# Fitting a helical minibinder to octopus LYR motif-containing protein 2

The chemical problem at this site is a mixed surface. On octopus LYR motif-containing protein 2, helices present aromatic and aliphatic side chains among arginines, lysines and polar amides. Covering such a surface displaces water from both kinds of group, and any polar group that gets buried needs a new partner.

Target sequence: MSPGQQFVPTLQHFILRGEVIKLYRQCLRTVYKMPKEQRTSMIEWVNQEFLLNKNLQDPEVIKMNITRGKTLLQKFKGSVQRAEVS

Starting minibinder: MSELLEKLDRIYEMMAEGPYAEAMEAARSLREEIREEMERAERSGNEDELRRLRRLMSRVEQAIEVLEDILRQREAERGASQ

A model of the two together, with the target as the first chain:
């Protein structure tokens, strides 16, 4: 029974990694709407968060970080749009 | 220096849109260019340029690490779908 239990957490982790990569791409696309001078530090931050996520083992922690990342991304998109209007 | 920064910006753009394999190849090439520039800065004693190049190298190596992880995941997905 031991190999089956290990495979189940590994499969879930694999699927969650795909979701993290999708979110990463969305973040970079949003960052590219910023002025060039601001992009570099933001991209470094996004890259660092991505790399920290690759070391997480607990699927529930990974899920929470994905949800938080999506929420922060939506707030960030709103801020970028308001700056463009002014 | 600004030419190297523009190359890094293009690499980040490729990471946002794909393709990841091309981004990795460009990032590895940029890493070698930065190494060459760091050698020149060391020989000329240009500490300010060397400091700037070290920061750029750190960013490029971070990007390479991200790309390695993404490509590893995509390779595993290909194997799973065979």
């Amino acid at each position: 029974m031991s190999p089956g239990q290990q495979f189940v957490p590994t499969l879930q982790h694999f699927i969650l990694r795909g979701e993290v990569i999708k979110l990463y791409r969305q973040c970079l696309r949003t960052v590219y709407k910023m002025p060039k001078e601001q992009r570099t530090s933001m991209i470094e931050w996004v890259n660092q968060e991505f790399l920290l996520n690759k070391n997480l083992q607990d699927p529930e922690v990974i899920k929470m970080n994905i949800t938080r990342g999506k929420t922060l991304l939506q707030k960030f998109k709103g801020s970028v749009q308001r700056a463009e209007v002014s | 220096m600004s030419e190297l920064l523009e190359k890094l910006d293009r690499i980040y753009e490729m990471m946002a849109e794909g393709p990841y394999a091309e981004a990795m190849e460009a990032a590895r090439s940029l890493r070698e260019e930065i190494r060459e520039e760091m050698e020149r800065a060391e020989r000329s004693g240009n500490e300010d340029e060397l400091r700037r190049l070290r920061r750029l190298m750190s960013r490029v190596e971070q990007a390479i690490e991200v790309l390695e992880d993404i490509l590893r995941q995509r390779e595993a997905e290909r194997g799973a779908s065979q």

All structures and outcomes here are computed predictions, and none has been tested experimentally. Each variant is compared with the parent sequence, meaning the best design up to that point.

## A to D at position 16, D to M at position 69

Binder A16, in helix 1, rests against target L28 and makes a backbone hydrogen bond to target R25. Binder D69, in helix 3, forms a salt bridge with target R17 and touches target F50 and K54.

The predicted effect of the pair on binding is negative, so the parent sequence stays. No reliable bound arrangement emerges. Aspartate may fit poorly beside the target leucine, but neither substitution is isolated.

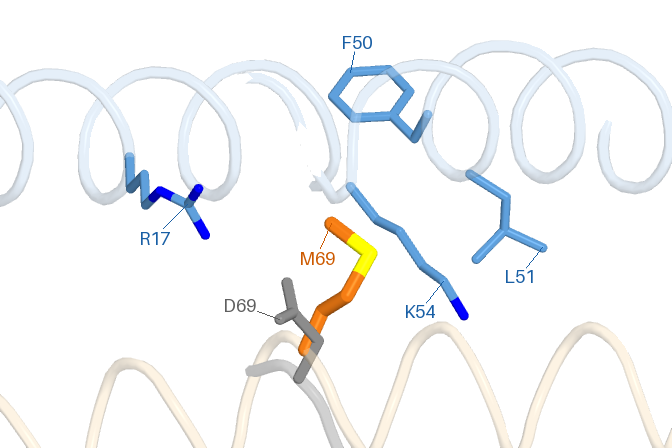
D to M at position 69, with the old side chain gray, the new one orange, and target R17, F50, L51 and K54 blue. Dashes in these pictures mark polar contacts in a single prediction; the text goes by what most predictions agree on, which may be fewer bonds.

## E to A at position 65, S to L at position 81

Binder E65 lies against target L51 and pairs with target K54. Binder S81 has no persistent partner on the target.

With both substitutions in place, predicted binding stays level, and neither is kept. Binder A65 still touches the leucine, while L81 remains unengaged. The salt bridge seems dispensable, as solvent-exposed ion pairs often are.

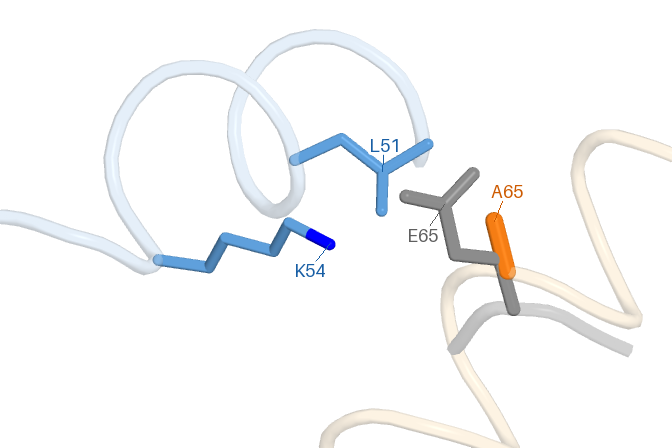
E to A at position 65, with target L51 and K54.

## Q to A at position 62, V to R at position 66

Binder Q62 hydrogen-bonds to target N47 and the backbone of target E44. One turn along helix 3, binder V66 sits among target Y24, N47, F50 and L51.

These substitutions leave a weaker predicted binder and are dropped. Binder A62 makes no lasting contact, and R66 keeps only target Y24 and F50. Neighbouring binder residues also lose packing against target F50 and L51. The missing hydrogen bonds and a long, charged side chain in a hydrophobic patch could both contribute.

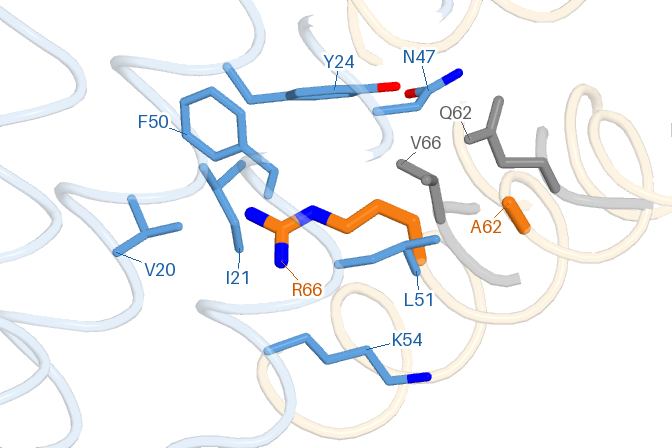
V to R at position 66 and Q to A at position 62, with target Y24, N47, F50 and L51.

## I to E at position 70, E to P at position 77

Binder I70 covers target I21, Y24 and F50, while binder E77 leans on target F14.

Modelled binding deteriorates after these substitutions, and the parent sequence stands. The binder cannot be placed with confidence. Burying a carboxylate is costly and proline disrupts helices, so either change could be responsible.

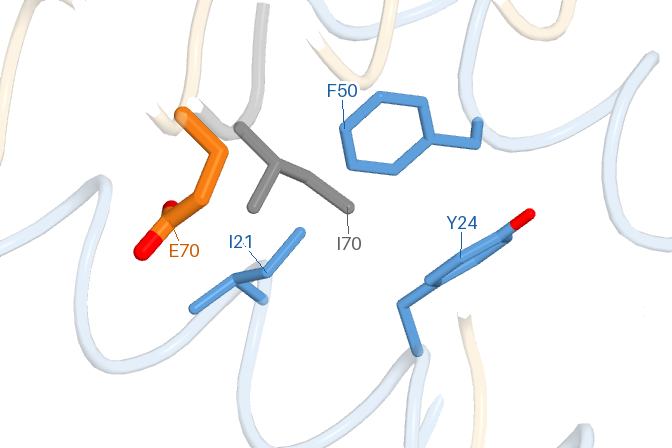
I to E at position 70, with target I21, Y24 and F50.

## E to K at position 17, E to D at position 77

Binder E17 forms a salt bridge with target R29 and a backbone hydrogen bond to target R25. Binder E77 touches target F14.

In silico, this pair should not appreciably alter affinity, and it is not carried forward. Binder K17 only grazes target R25, while D77 still meets target F14. The glutamate's interactions at position 17 apparently add little net benefit.

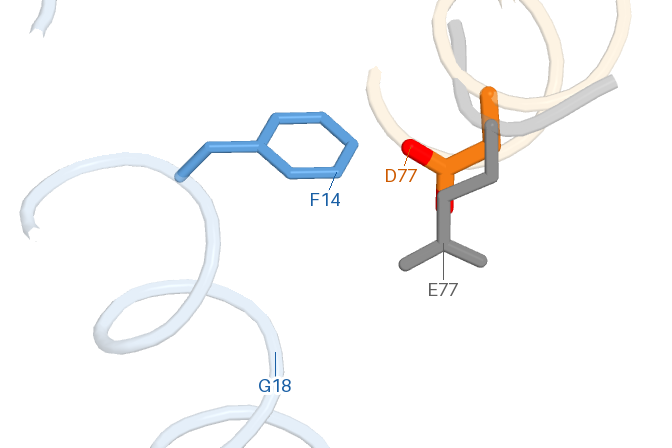
E to D at position 77, with target F14 and G18.

## Q to W at position 73, R to L at position 74

In helix 3, binder Q73 touches target I21, and binder R74 sits near the similarly charged target R25.

The computed effect on binding is positive, and this variant becomes the parent sequence. Binder W73 spreads over target F14, R17, G18 and I21 and hydrogen-bonds to the target F14 backbone. Binder L74 has no consistent contact. The broad indole ring and relief of charge repulsion are both plausible causes, and this variant cannot separate them.

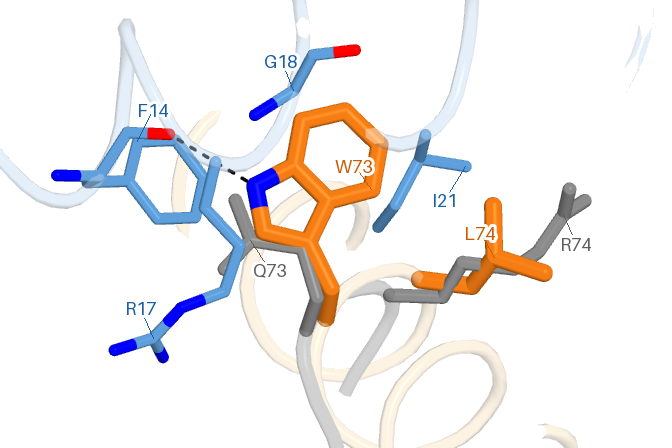
Q to W at position 73 and R to L at position 74, with target F14, R17, G18 and I21.

## Q to F at position 62

In this parent sequence, binder Q62 lies against target N47 and hydrogen-bonds to the target E44 backbone.

The substitution leaves a much weaker predicted binder and is discarded. Binder F62 reaches target N47, F50 and L51, but its ring cannot supply the hydrogen bond. Binder D9 and E13 also lose backbone hydrogen bonds to target Y32. The bulky ring may shift the whole binder, so added local packing comes at a cost elsewhere.

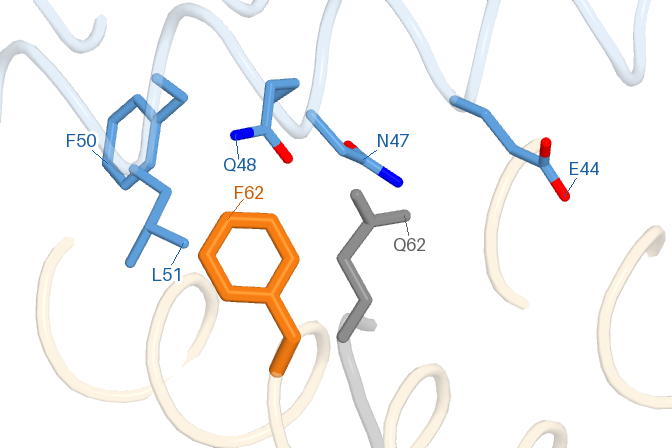
Q to F at position 62, with target E44, N47, F50 and L51.

## E to Q at position 65

Binder E65 contacts target L51 and makes an ion pair with target K54.

With glutamine in place, modelled binding stays level, so the parent sequence is unchanged. Binder Q65 keeps the leucine contact, and binder D69 now pairs with target K54, perhaps compensating. Binder W73 loses its contacts with target F14 and G18, suggesting that these are not essential.

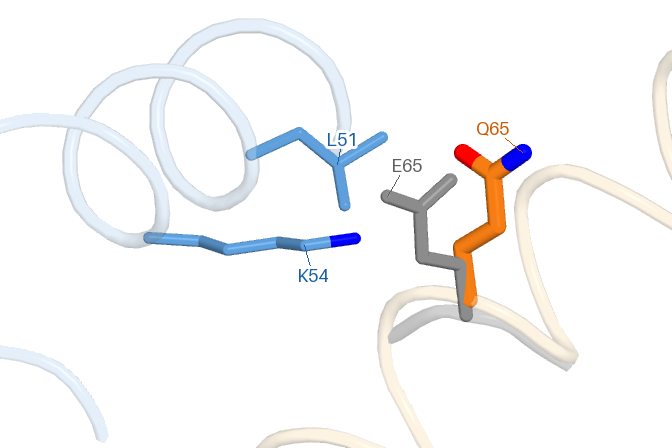
E to Q at position 65, with target L51 and K54.

## G to E at position 18

Binder G18 lies in the loop after helix 1, without a stable target contact.

Predicted binding improves after this substitution, which joins the parent sequence. Binder E18 and M15 gain backbone hydrogen bonds to target R25. Binder M15 also meets target Y24, and binder Y12 bonds to target N47, although binder E13 and Q62 lose hydrogen bonds. Because the new bond at position 18 involves backbone, replacing flexible glycine may help by steadying the loop.

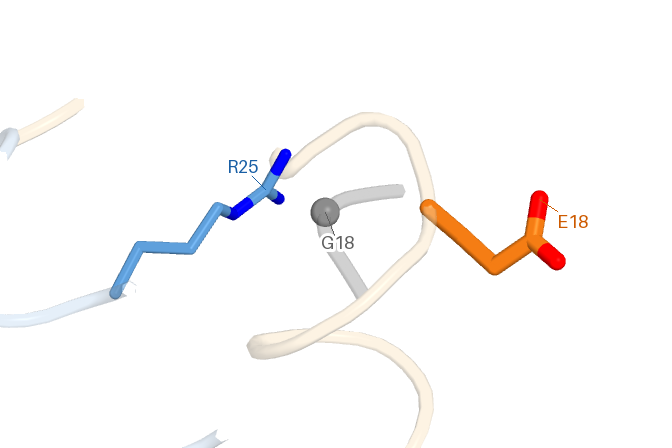
G to E at position 18, with target R25.

## D to A at position 9, I to M at position 70

Binder D9 touches and hydrogen-bonds to target Y32 and pairs with target R39. Binder I70 sits against target I21, Y24 and F50.

In silico, these substitutions should sharply lower affinity, and both are dropped. Binder A9 loses its hold on the target, M70 no longer touches target F50, and binder positions 15, 16 and 18 lose backbone hydrogen bonds to target R25. A lost polar anchor, poorer packing by flexible methionine, or both could explain it.

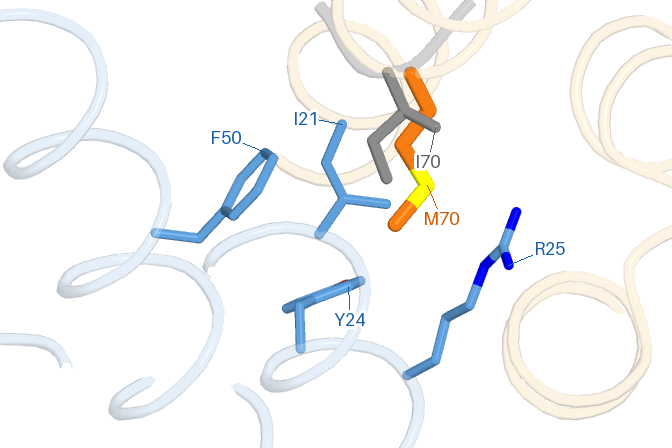
I to M at position 70, with target I21, Y24, R25 and F50.

## E to K at position 13, A to P at position 16

Binder E13 rests on target Y32. Binder A16 touches target L28 and R29 and makes backbone hydrogen bonds to target R25 and R29.

The predicted effect on binding is negative, so the parent sequence stays. Both new residues retain those contacts, but binder M15 and E18 lose their bonds to target R25, and binder R59 loses its salt bridge to target E44. Proline may distort the end of helix 1, though the lysine could also contribute.

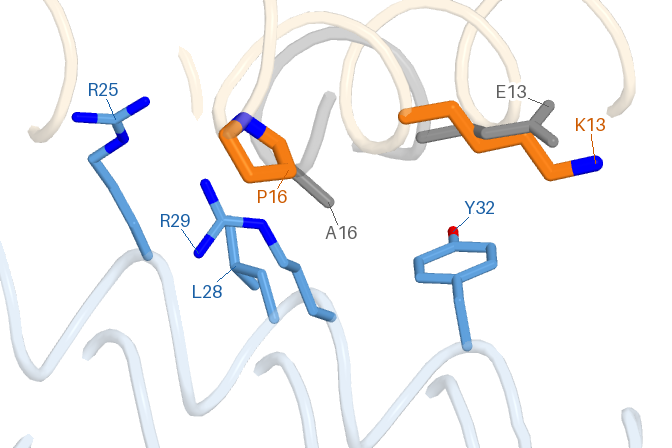
A to P at position 16 and E to K at position 13, with target R25, L28, R29 and Y32.

## E to R at position 13, E to D at position 65

Binder E13 touches target Y32, while binder E65 meets target L51 and pairs with target K54.

With these substitutions in place, computed binding holds level, and neither is adopted. The packing survives at both positions, although binder R13 approaches positively charged target R39 and D65 lacks the salt bridge. Both positions seem fairly tolerant.

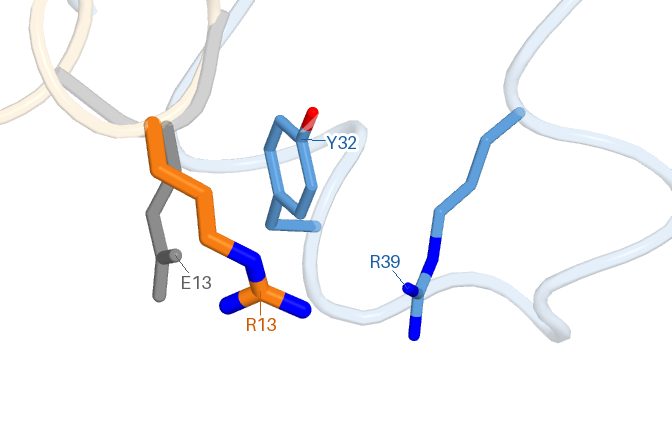
E to R at position 13, with target Y32 and R39.

## D to V at position 69, E to A at position 75

Binder D69 pairs with target R17 and lies against target F50 and K54. Binder E75 has no regular target contact.

The substitutions leave a stronger predicted binder, and both are carried forward. Binder V69 keeps the packing without the salt bridge, and A75 remains unengaged. Binder W73 gains target V20, Y20 gains target I21, and Q62 regains its bond to target E44, while some backbone bonds to target R25 disappear. Valine may suit the neighbouring target phenylalanine better than a carboxylate does, but helix-favouring alanine could also help.

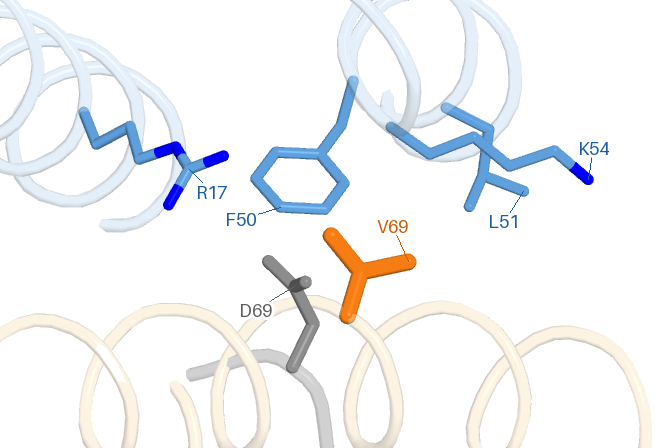
D to V at position 69, with target R17, F50, L51 and K54.

## A to M at position 80

Near the end of helix 3, binder A80 touches target F14.

Modelled binding remains comparable after the substitution, so alanine stays. Binder M80 extends to target T10 and L11 as well as F14. The extra peripheral packing may only repay the cost of ordering a flexible side chain.

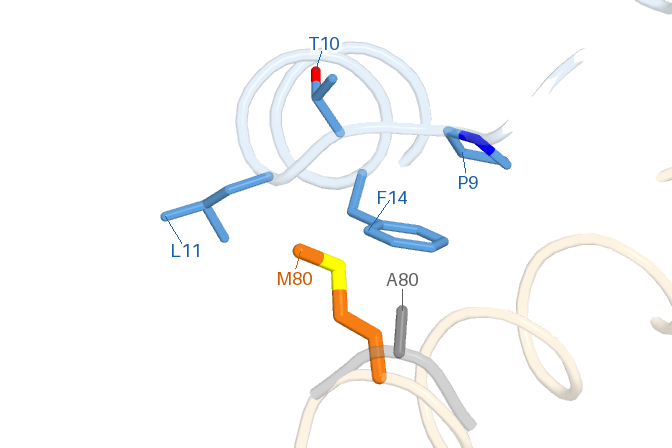
A to M at position 80, with target P9, T10, L11 and F14.

## Y to F at position 12

In helix 1, binder Y12 nestles against target L28, Y32 and I43 and hydrogen-bonds to target N47.

In silico, this substitution should lower affinity, and tyrosine is retained. Binder F12 keeps target Y32 and I43 but loses the leucine contact and the hydrogen bond. Binder R59 also loses its bond to target T40. Only a hydroxyl is removed, so that group probably both engages the target and positions the ring.

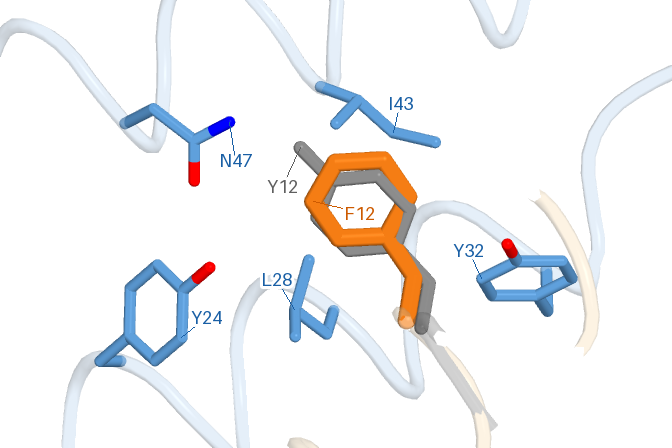
Y to F at position 12, with target Y24, L28, Y32, I43 and N47.

## A to E at position 16, V to Y at position 66

Binder A16 touches target L28 and makes backbone hydrogen bonds to target R25 and R29. Binder V66 fits among target Y24, N47, F50 and L51.

The predicted effect on binding is strongly negative, and the variant is rejected. There is no dependable complex from which to read new contacts. Either larger side chain might overfill a close-fitting site.

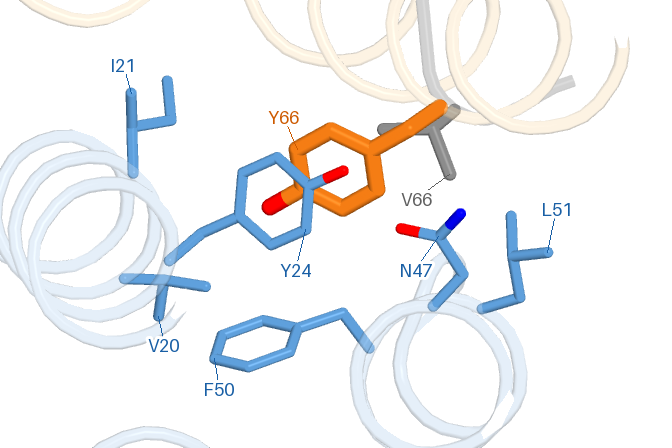
V to Y at position 66, with target Y24, N47, F50 and L51.

## The resulting design

The best design carries G to E at position 18, D to V at 69, Q to W at 73, R to L at 74 and E to A at 75. It is predicted to bind far better than the starting minibinder, with a confidently modelled interface.

Final sequence: MSELLEKLDRIYEMMAEEPYAEAMEAARSLREEIREEMERAERSGNEDELRRLRRLMSRVEQAIEVLEVILRWLAAERGASQ

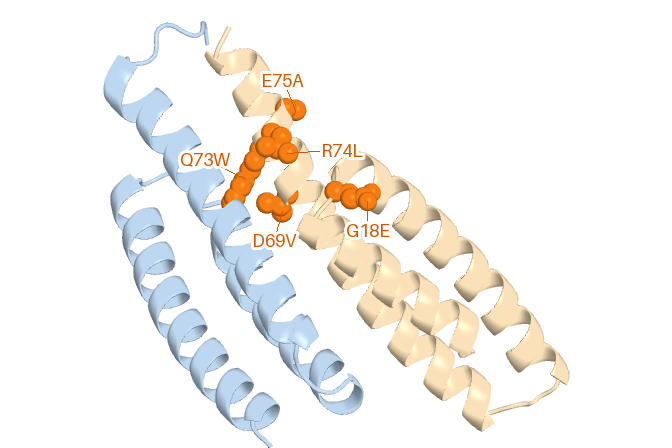
The final complex, with the target pale blue, the binder pale orange and side chains that differ from the start as orange spheres.

## What this target wants from a binder

The predictions favour a hydrophobic stripe on binder helix 3 across target I21, Y24, F50 and L51. It has compact, branched side chains at positions 66, 69 and 70, followed by tryptophan at 73 and leucine at 74. In the final model, binder W73 spans target R17, V20, I21, F50, N53 and K54, and L74 reaches target I21. These preferences come from paired substitutions, so individual contributions remain uncertain.

Beside the stripe, the models favour hydrogen-bonding side chains: binder Y12 and Q62 both engage target N47, and phenylalanine at either position lowers predicted binding. Glutamate is preferred over glycine at loop position 18. More tentatively, the predictions support keeping binder D9 against target Y32 and a small A16 against target L28.

Binder positions 13, 17, 65 and 80 appear more forgiving. The predictions argue against charge or bulk at 16 and 66, glutamate or methionine at 70, and proline in the contacting helices, although each of these is tested only alongside another substitution.